A nanobody against N-(5'-phosphoribosyl)anthranilate isomerase, improved by swaps

The target is N-(5'-phosphoribosyl)anthranilate isomerase from Bacteroidota, and the binder is a nanobody, with each chain numbered sequentially from its first residue.

Target sequence: MKVKVCGITQMDQLTQLPELGVNYAGFIFYAPSPRFVGRFSLSGPVVKKAKLPLYKVGVFVDATYEQVMRRIEEFGLDMVQLHGHETPYECQKIAAHIDVIKAFRFSENDHVQWTIKDFYADTDAFLFDTGVPATKKEREDKTLYGGTGRKFNWNRLKGLEIRKPFFLSGGIEPTDVPTVKEFMKDSVANDMMAVDINSRFETSPGVKDLAKVATFIKELKGA

Starting design: QVQLVESGGGLVQAGDSLTLSCAASGRLRLDYRVGWFRQHPGKEREFVASIRVFVDSTYYADSVKGRFTISRDDVKNMVYLQMNSLKPEDTAVYYCAAGRVSRGGTRPSDYDYWGQGTQVTVSS

Predicted starting complex, target first:
């Protein structure tokens, strides 16, 4: 199973990822994010020039076509991840130039196949992220953060034929290796291209804990 | 746009091995697979094997399972079909094809791009 590490903000950590067995590095270009590359002054030209042996994924939330194209060139991105409310048409425009991952955040009331159906022709992969509560009030209720109601229930994907490559995301933690391995036994995992990890593998927002990353990858790929 | 070019066909004896190559020009997208098909004289193209570009997944027709191996070299953008223990009934024109994963992958109609084909002849 391949691994994506999102929210990379430091060049020295980025350069270590390939030897840890990381296949995809994510860079966040959403200014409100505490993991926005601009908060850490990560240089796009330096990243591009390094030609590291992993895929570079730019992460955007409702960015304009021009903003996305600028970041592709600046960082030498291989793929873009559209994580907002982007339409199939907005995806299509970008997909003419680069591989597009469309991210979906499912609530308990969403039907997976119904939600993704309009994006098949205009994207290259999906990403399934942590579901949101069904209402705005539930989303703001801090009592839900302490229970299972915050994590996307991966069982909702079991038995489905997605028929497009996908990233499995949604608050993955170092202790989830057994759960990921169990999910990989399901036929839906025939379409799974990587697991996506971020905030639960950090010493602080935007700074990865590479020891946790290394242990997770070793356990996920090993016996 | 993707262009596919096969190579490595030829005349061999029964029991021999042969490797076919498929060179892809242009960008193979994340949601693509590459397939090998073959066409016997007077017959329709039949599925042989397939490999997905970005997911660790291969699939084989029953008639070739255990004898043929499909693989990919990402650096060279090449797909290979290693054919071992060849039989006279493996004689055909072999085609490389690429298409979106969402269409299945065992029917010729599932593929958008096709090579010109390479002849494999296995004499007894």

Every structure and every change in binding described here is computed, coming from a structure prediction model's judgement of each variant's interface, and none of it has been measured.

The first step makes two swaps in the binder's first CDR loop, L30->I and D31->T. I'd call the pair a winner for binding the target, by a plain margin in the predictions, and both swaps are carried forward. In the starting design, L30 packs against the target's M79, D99 and D124, while D31 pairs with the target's K164 but also sits close to D124, another acid. I30 keeps its old neighbors and adds A125, P165 and M193, along with a backbone hydrogen bond to D99. T31 still packs on D124, now without a charge. Relief from that like-charge contact probably helps, though the two swaps can't be separated.

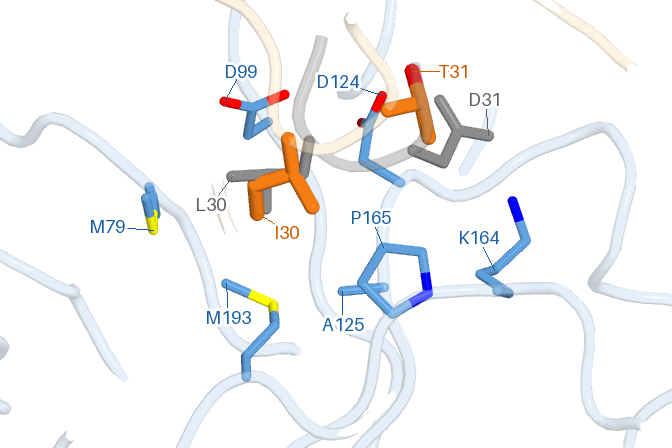
L30->I and D31->T in the binder, with the old side chains in gray, the new ones in orange and the target's residues, among them M79, D99, D124 and K164, in blue. The close-ups each come from a single predicted structure, whose polar contacts are dashed; a bond that most other predictions lack is treated as absent in the text.

The next step pairs R52->Y, in the second CDR loop, with R103->K, in the third. Mutant R52->Y, R103->K; the target binding is predicted to be diminished, so the working design stays as it is. R52 forms a salt bridge with the target's D191; Y52 packs on P165 instead. Residue 103 has no steady target contact before or after. The likely cost is the lost charge pair, since tyrosine is neutral. The pose also shifts, and the binder's R29 gives up its salt bridges with the target's D99 and D124.

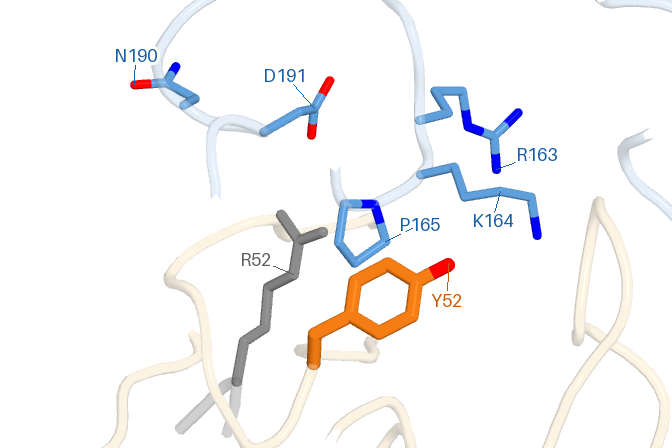
R52->Y in the binder, beside the target's K164, P165, N190 and D191.

Here R52->Y returns to the working design, this time with T106->S in the third CDR loop. The R52->Y, T106->S variant of this binder is predicted to be a far weaker binder than the working design, which is kept. Y52 again trades the salt bridge with the target's D191 for packing on P165, and residue 106 has no steady target contact in either form. Losing the arginine's charge fits a loss in both steps. The contacts don't explain why this one is larger.

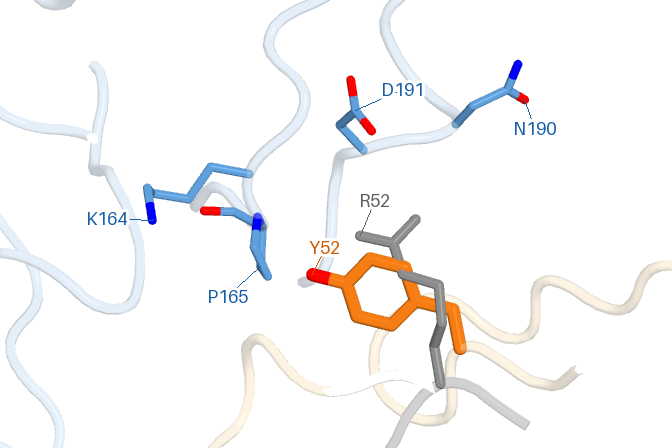
R52->Y in the binder, beside the target's K164, P165, N190 and D191.

Next come two swaps in the first CDR loop, R27->K and R29->K. Incorporating them is predicted to reduce affinity, and neither is kept. K27 holds on to the salt bridge with the target's D78, but it also comes near K56, a like charge. The bigger change is at 29, where the arginine has salt bridges with the target's D99 and D124 and hydrogen bonds to the backbone of A95 and I98. K29 only packs on D99. Both side chains are positive, so charge alone is evidently not enough; arginine's greater capacity for hydrogen bonds may be what matters.

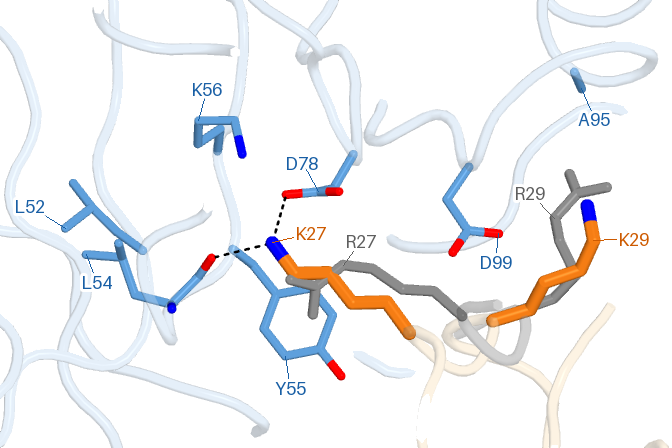
R27->K and R29->K in the binder, beside the target's Y55, K56, D78, A95 and D99.

The following step combines R29->K with R52->Y. I'd call this pair a loser for binding the target, with a large predicted drop, and the working design is unchanged. K29 does better here than in the previous step, keeping a salt bridge with the target's D124 and a hydrogen bond to the backbone of A95, but it loses the salt bridge with D99. Y52 loses the one with D191 and packs on M193. The plainest inference is that two charge pairs are missing, though how much each swap costs is unclear.

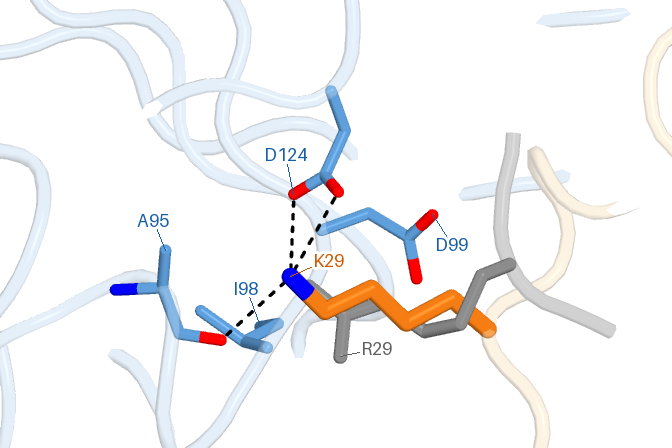
R29->K in the binder, beside the target's A95, I98, D99 and D124.

Now R29->E and T31->L are made together in the first CDR loop. Mutant R29->E, T31->L; the target binding is predicted to be greatly diminished, and the working design stands. The model gives no trustworthy placement for this variant, so its new contacts can't be read. What it starts from is clear: R29 bridges the target's D99 and D124, and T31 packs on D124. A glutamate at 29 would bring negative charge to two acids, which is probably harmful. The share due to L31 is unknown.

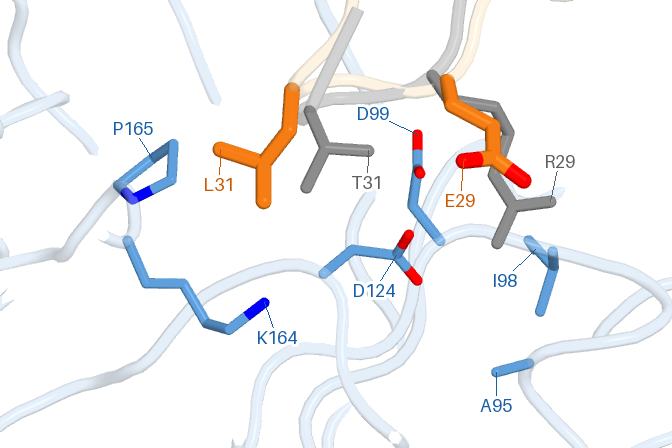
R29->E and T31->L in the binder, laid onto the earlier design's pose, beside the target's A95, I98, D99 and D124.

The next step swaps L28->G and I30->L, again in the first CDR loop. This variant of the binder is predicted to be a far weaker binder than the working design, so neither swap is kept. L28 only brushes the target's D99, whereas I30 packs on a broad patch that includes M79, A125, P165 and M193. No reliable pose comes back for the variant. Leucine already occupied position 30 in the starting design, so G28, which has no side chain at all, is the likelier culprit, but the pairing leaves this open.

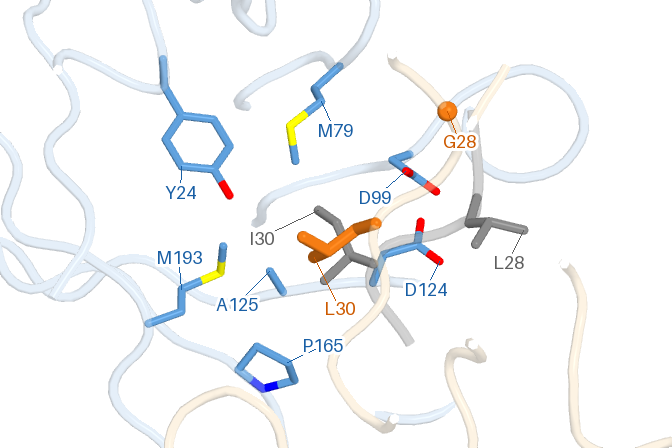
L28->G and I30->L in the binder, beside the target's M79, D99, D124, P165 and M193.

This step joins L28->V in the first CDR loop to R100->H in the third. Incorporating the two is predicted to reduce affinity, and the working design remains. V28 grazes the target's D99 just as L28 does. R100, by contrast, has a salt bridge with the target's D124, and H100 finds no steady contact. Histidine is mostly uncharged at neutral pH, which makes it a poorer partner for an acid and offers a reasonable explanation.

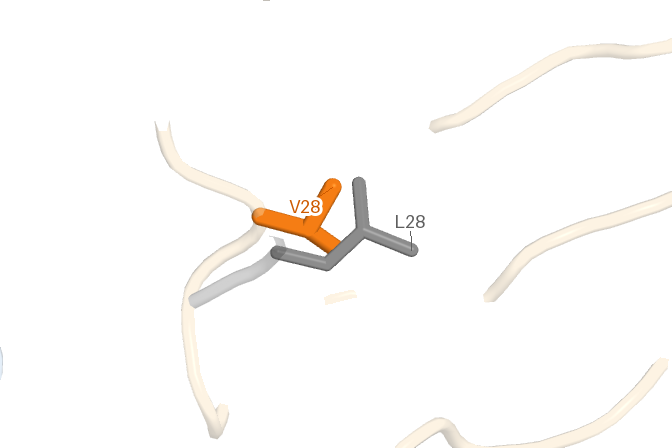
L28->V in the binder, where no target residue is close enough to be drawn.

Next are F54->I, in the second CDR loop, and R103->W, in the third. I'd call this pair a loser for binding the target, again by a large predicted margin, and it is set aside. F54 packs on the target's Y55, M79 and M193; I54 keeps only M193 and picks up P165. W103 gains packing on the target's R163, which doesn't rescue the variant. Isoleucine is smaller than phenylalanine and has no aromatic ring, so it probably fills this greasy patch less well.

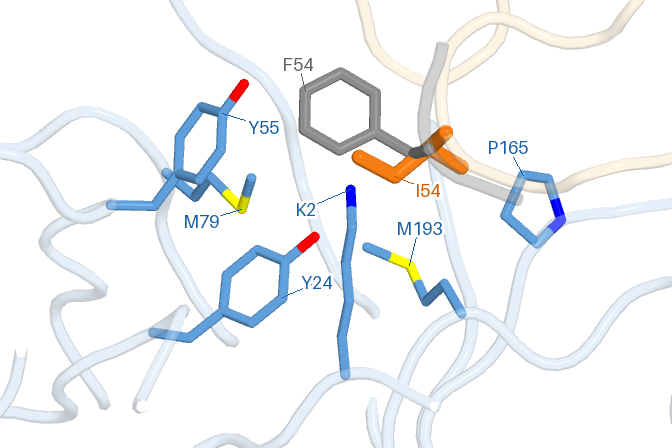
F54->I in the binder, beside the target's Y55, M79, P165 and M193.

Two swaps in the second CDR loop follow, R52->I and F54->W. Mutant R52->I, F54->W; the target binding is predicted to be strongly diminished, and the working design holds. I52 makes no steady contact, so the salt bridge with the target's D191 is gone. W54 packs on P165, D191 and M193 and makes a backbone hydrogen bond to K2, but it leaves Y55 and M79. An uncharged side chain at 52 can't answer D191, which likely accounts for part of the loss. W54's part is uncertain.

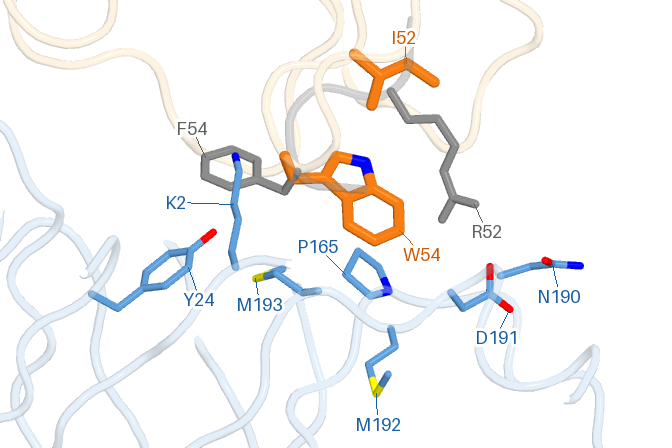
R52->I and F54->W in the binder, beside the target's K2, P165, D191 and M193.

The next step takes R27->N in the first CDR loop with V55->H in the second. The variant is predicted to be a far weaker binder than the working design, which carries on unchanged. R27 has a salt bridge with the target's D78, while N27 has no steady contact. V55 packs on P165, D191 and M193, and H55 merely skims K2, N190 and M192. Asparagine is shorter and neutral, so the loss of the D78 pair is one probable cause, but H55 may also contribute.

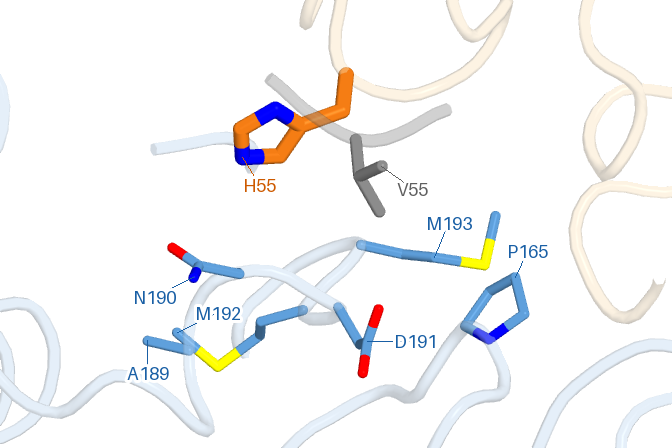
V55->H in the binder, beside the target's P165, N190, D191, M192 and M193.

Here I30->N is combined with V55->K. Incorporating both is predicted to reduce affinity, and neither is carried forward. N30 makes hydrogen bonds to the target's Y24 and Y55 and keeps its backbone bond to D99, yet loses its packing on M79, A125 and P165. K55 gives up V55's packing and lies loosely near K2, A189 and N190. Setting one lysine near another is probably unfavorable, though the pair doesn't show which swap costs more.

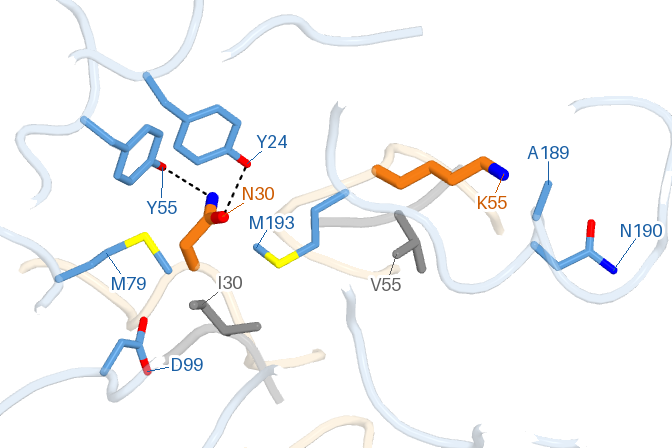
I30->N and V55->K in the binder, beside the target's Y24, Y55, M79, D99 and N190.

The same two positions change again, with I30->L and V55->D. I'd call this pair a winner for binding the target, by a plain predicted margin, and both swaps enter the working design. L30 packs on the target's Y55 and M79 and keeps the backbone hydrogen bond to D99. D55 gives up V55's packing and only lightly touches K2 and N190. The pose shifts, and T31 gains a backbone hydrogen bond to D99. An acid near K2 brings opposite charges together, which may help, but so light a contact is thin evidence.

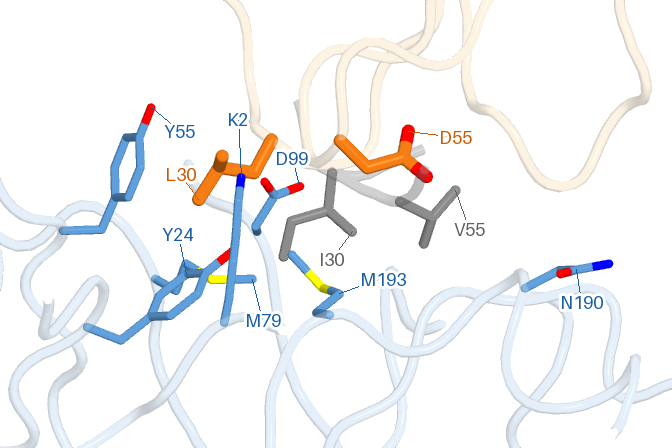
I30->L and V55->D in the binder, beside the target's K2, Y55, M79, D99 and N190.

Next, L30->I is made alongside R103->K. Mutant L30->I, R103->K; the target binding is predicted to be preserved, and the working design keeps L30 and R103. I30 packs on the target's Y55 and M79 as L30 does, and adds M193, while T31 loses its backbone hydrogen bond to D99. K103 still touches nothing steadily. Leucine and isoleucine are alike in size and greasiness, so a near tie is reasonable. It also hints that D55, rather than L30, is behind the previous step's gain.

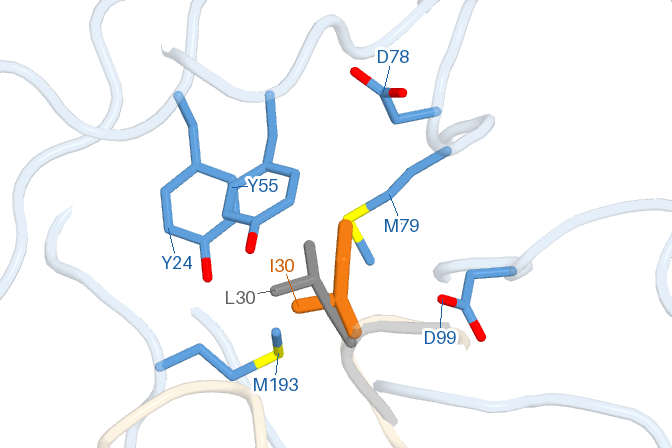
L30->I in the binder, beside the target's Y24, Y55, M79, D99 and M193.

The next step replaces two arginines, R29->I and R52->L. The resulting variant is predicted to be a far weaker binder than the working design, which is retained. R29 has a salt bridge with the target's D124 and hydrogen bonds to the backbone of A95 and A96; R52 has a salt bridge with D191 and a hydrogen bond to the backbone of N190. The variant has no dependable modelled pose. Neither new side chain carries a charge, so neither could replace those salt bridges.

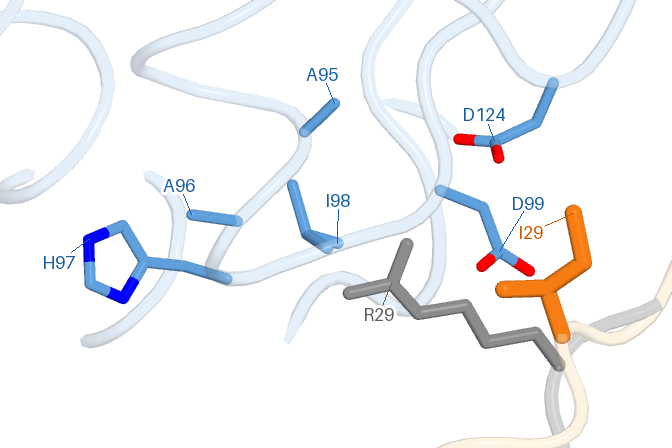
R29->I in the binder, beside the target's A95, A96, I98, D99 and D124.

Now L30->K and F54->M are tried together. Incorporating them is predicted to reduce affinity greatly, and the working design is untouched. K30 packs on the target's Y24 and Y55 but loses M79. M54 still packs on P165, D191 and M193, though the backbone hydrogen bond to K2 disappears. Lysine's charge finds no acidic partner here, a probable penalty at a spot that has suited greasy side chains. M54's share can't be told apart.

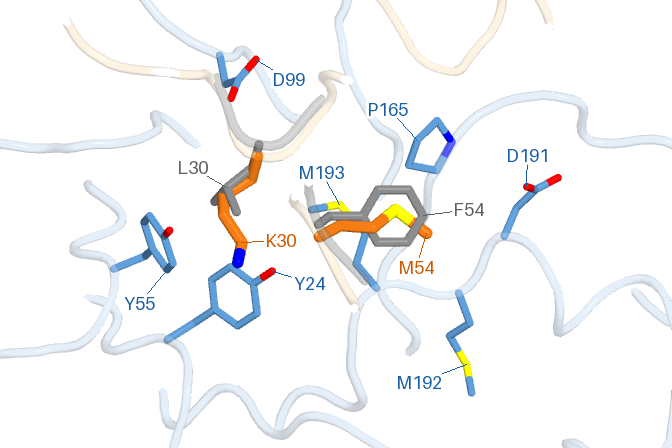
L30->K and F54->M in the binder, beside the target's Y24, Y55, P165, D191 and M193.

Two tryptophans come next, R27->W and L30->W, both in the first CDR loop. I'd call this pair a loser for binding the target, with a large predicted drop, and neither swap is kept. R27 packs on the target's Y55 and bridges D78; L30 packs on Y55 and M79. No confident placement emerges for the variant. W27 can't form a salt bridge with D78, and two such bulky side chains may also be hard to fit.

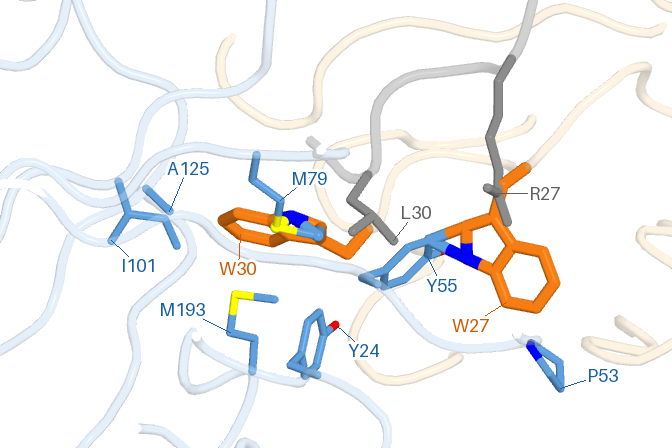
R27->W and L30->W in the binder, beside the target's Y55, M79, A125 and M193.

The best design overall is therefore the one reached with I30->L and V55->D. Position 30 has gone to isoleucine and back, so its net changes from the starting design are D31->T and V55->D. It is predicted to bind far better than the starting design, with moderate confidence in the modelled interface.

Final design: QVQLVESGGGLVQAGDSLTLSCAASGRLRLTYRVGWFRQHPGKEREFVASIRVFDDSTYYADSVKGRFTISRDDVKNMVYLQMNSLKPEDTAVYYCAAGRVSRGGTRPSDYDYWGQGTQVTVSS

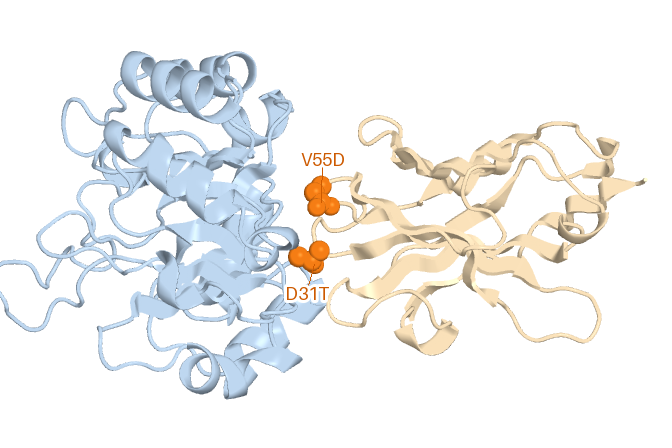
The whole final complex, with the target in pale blue, the binder in pale orange and the side chains that differ from the starting design, T31 and D55, as orange spheres.

What the predictions favor against this target is, first, a set of arginines facing its acids: R27 for D78, R29 for D99 and D124, R52 for D191 and R100 for D124. Every replacement tried at these positions loses, though always alongside another swap. The case is firmest at 52, where tyrosine loses beside partners that touch nothing. Lysine is no safe substitute at 27 or 29. Position 30 favors leucine or isoleucine, near Y55 and M79; asparagine, lysine and tryptophan appear only in losing pairs. Position 54 favors phenylalanine, with isoleucine, tryptophan and methionine all in losing pairs. A small, neutral threonine suits position 31, close to D124, and aspartate looks best at 55, near K2, where lysine and histidine fare badly in company. The things to avoid are acids facing D99 and D124, neutral side chains in place of the arginines, and a lysine near K2.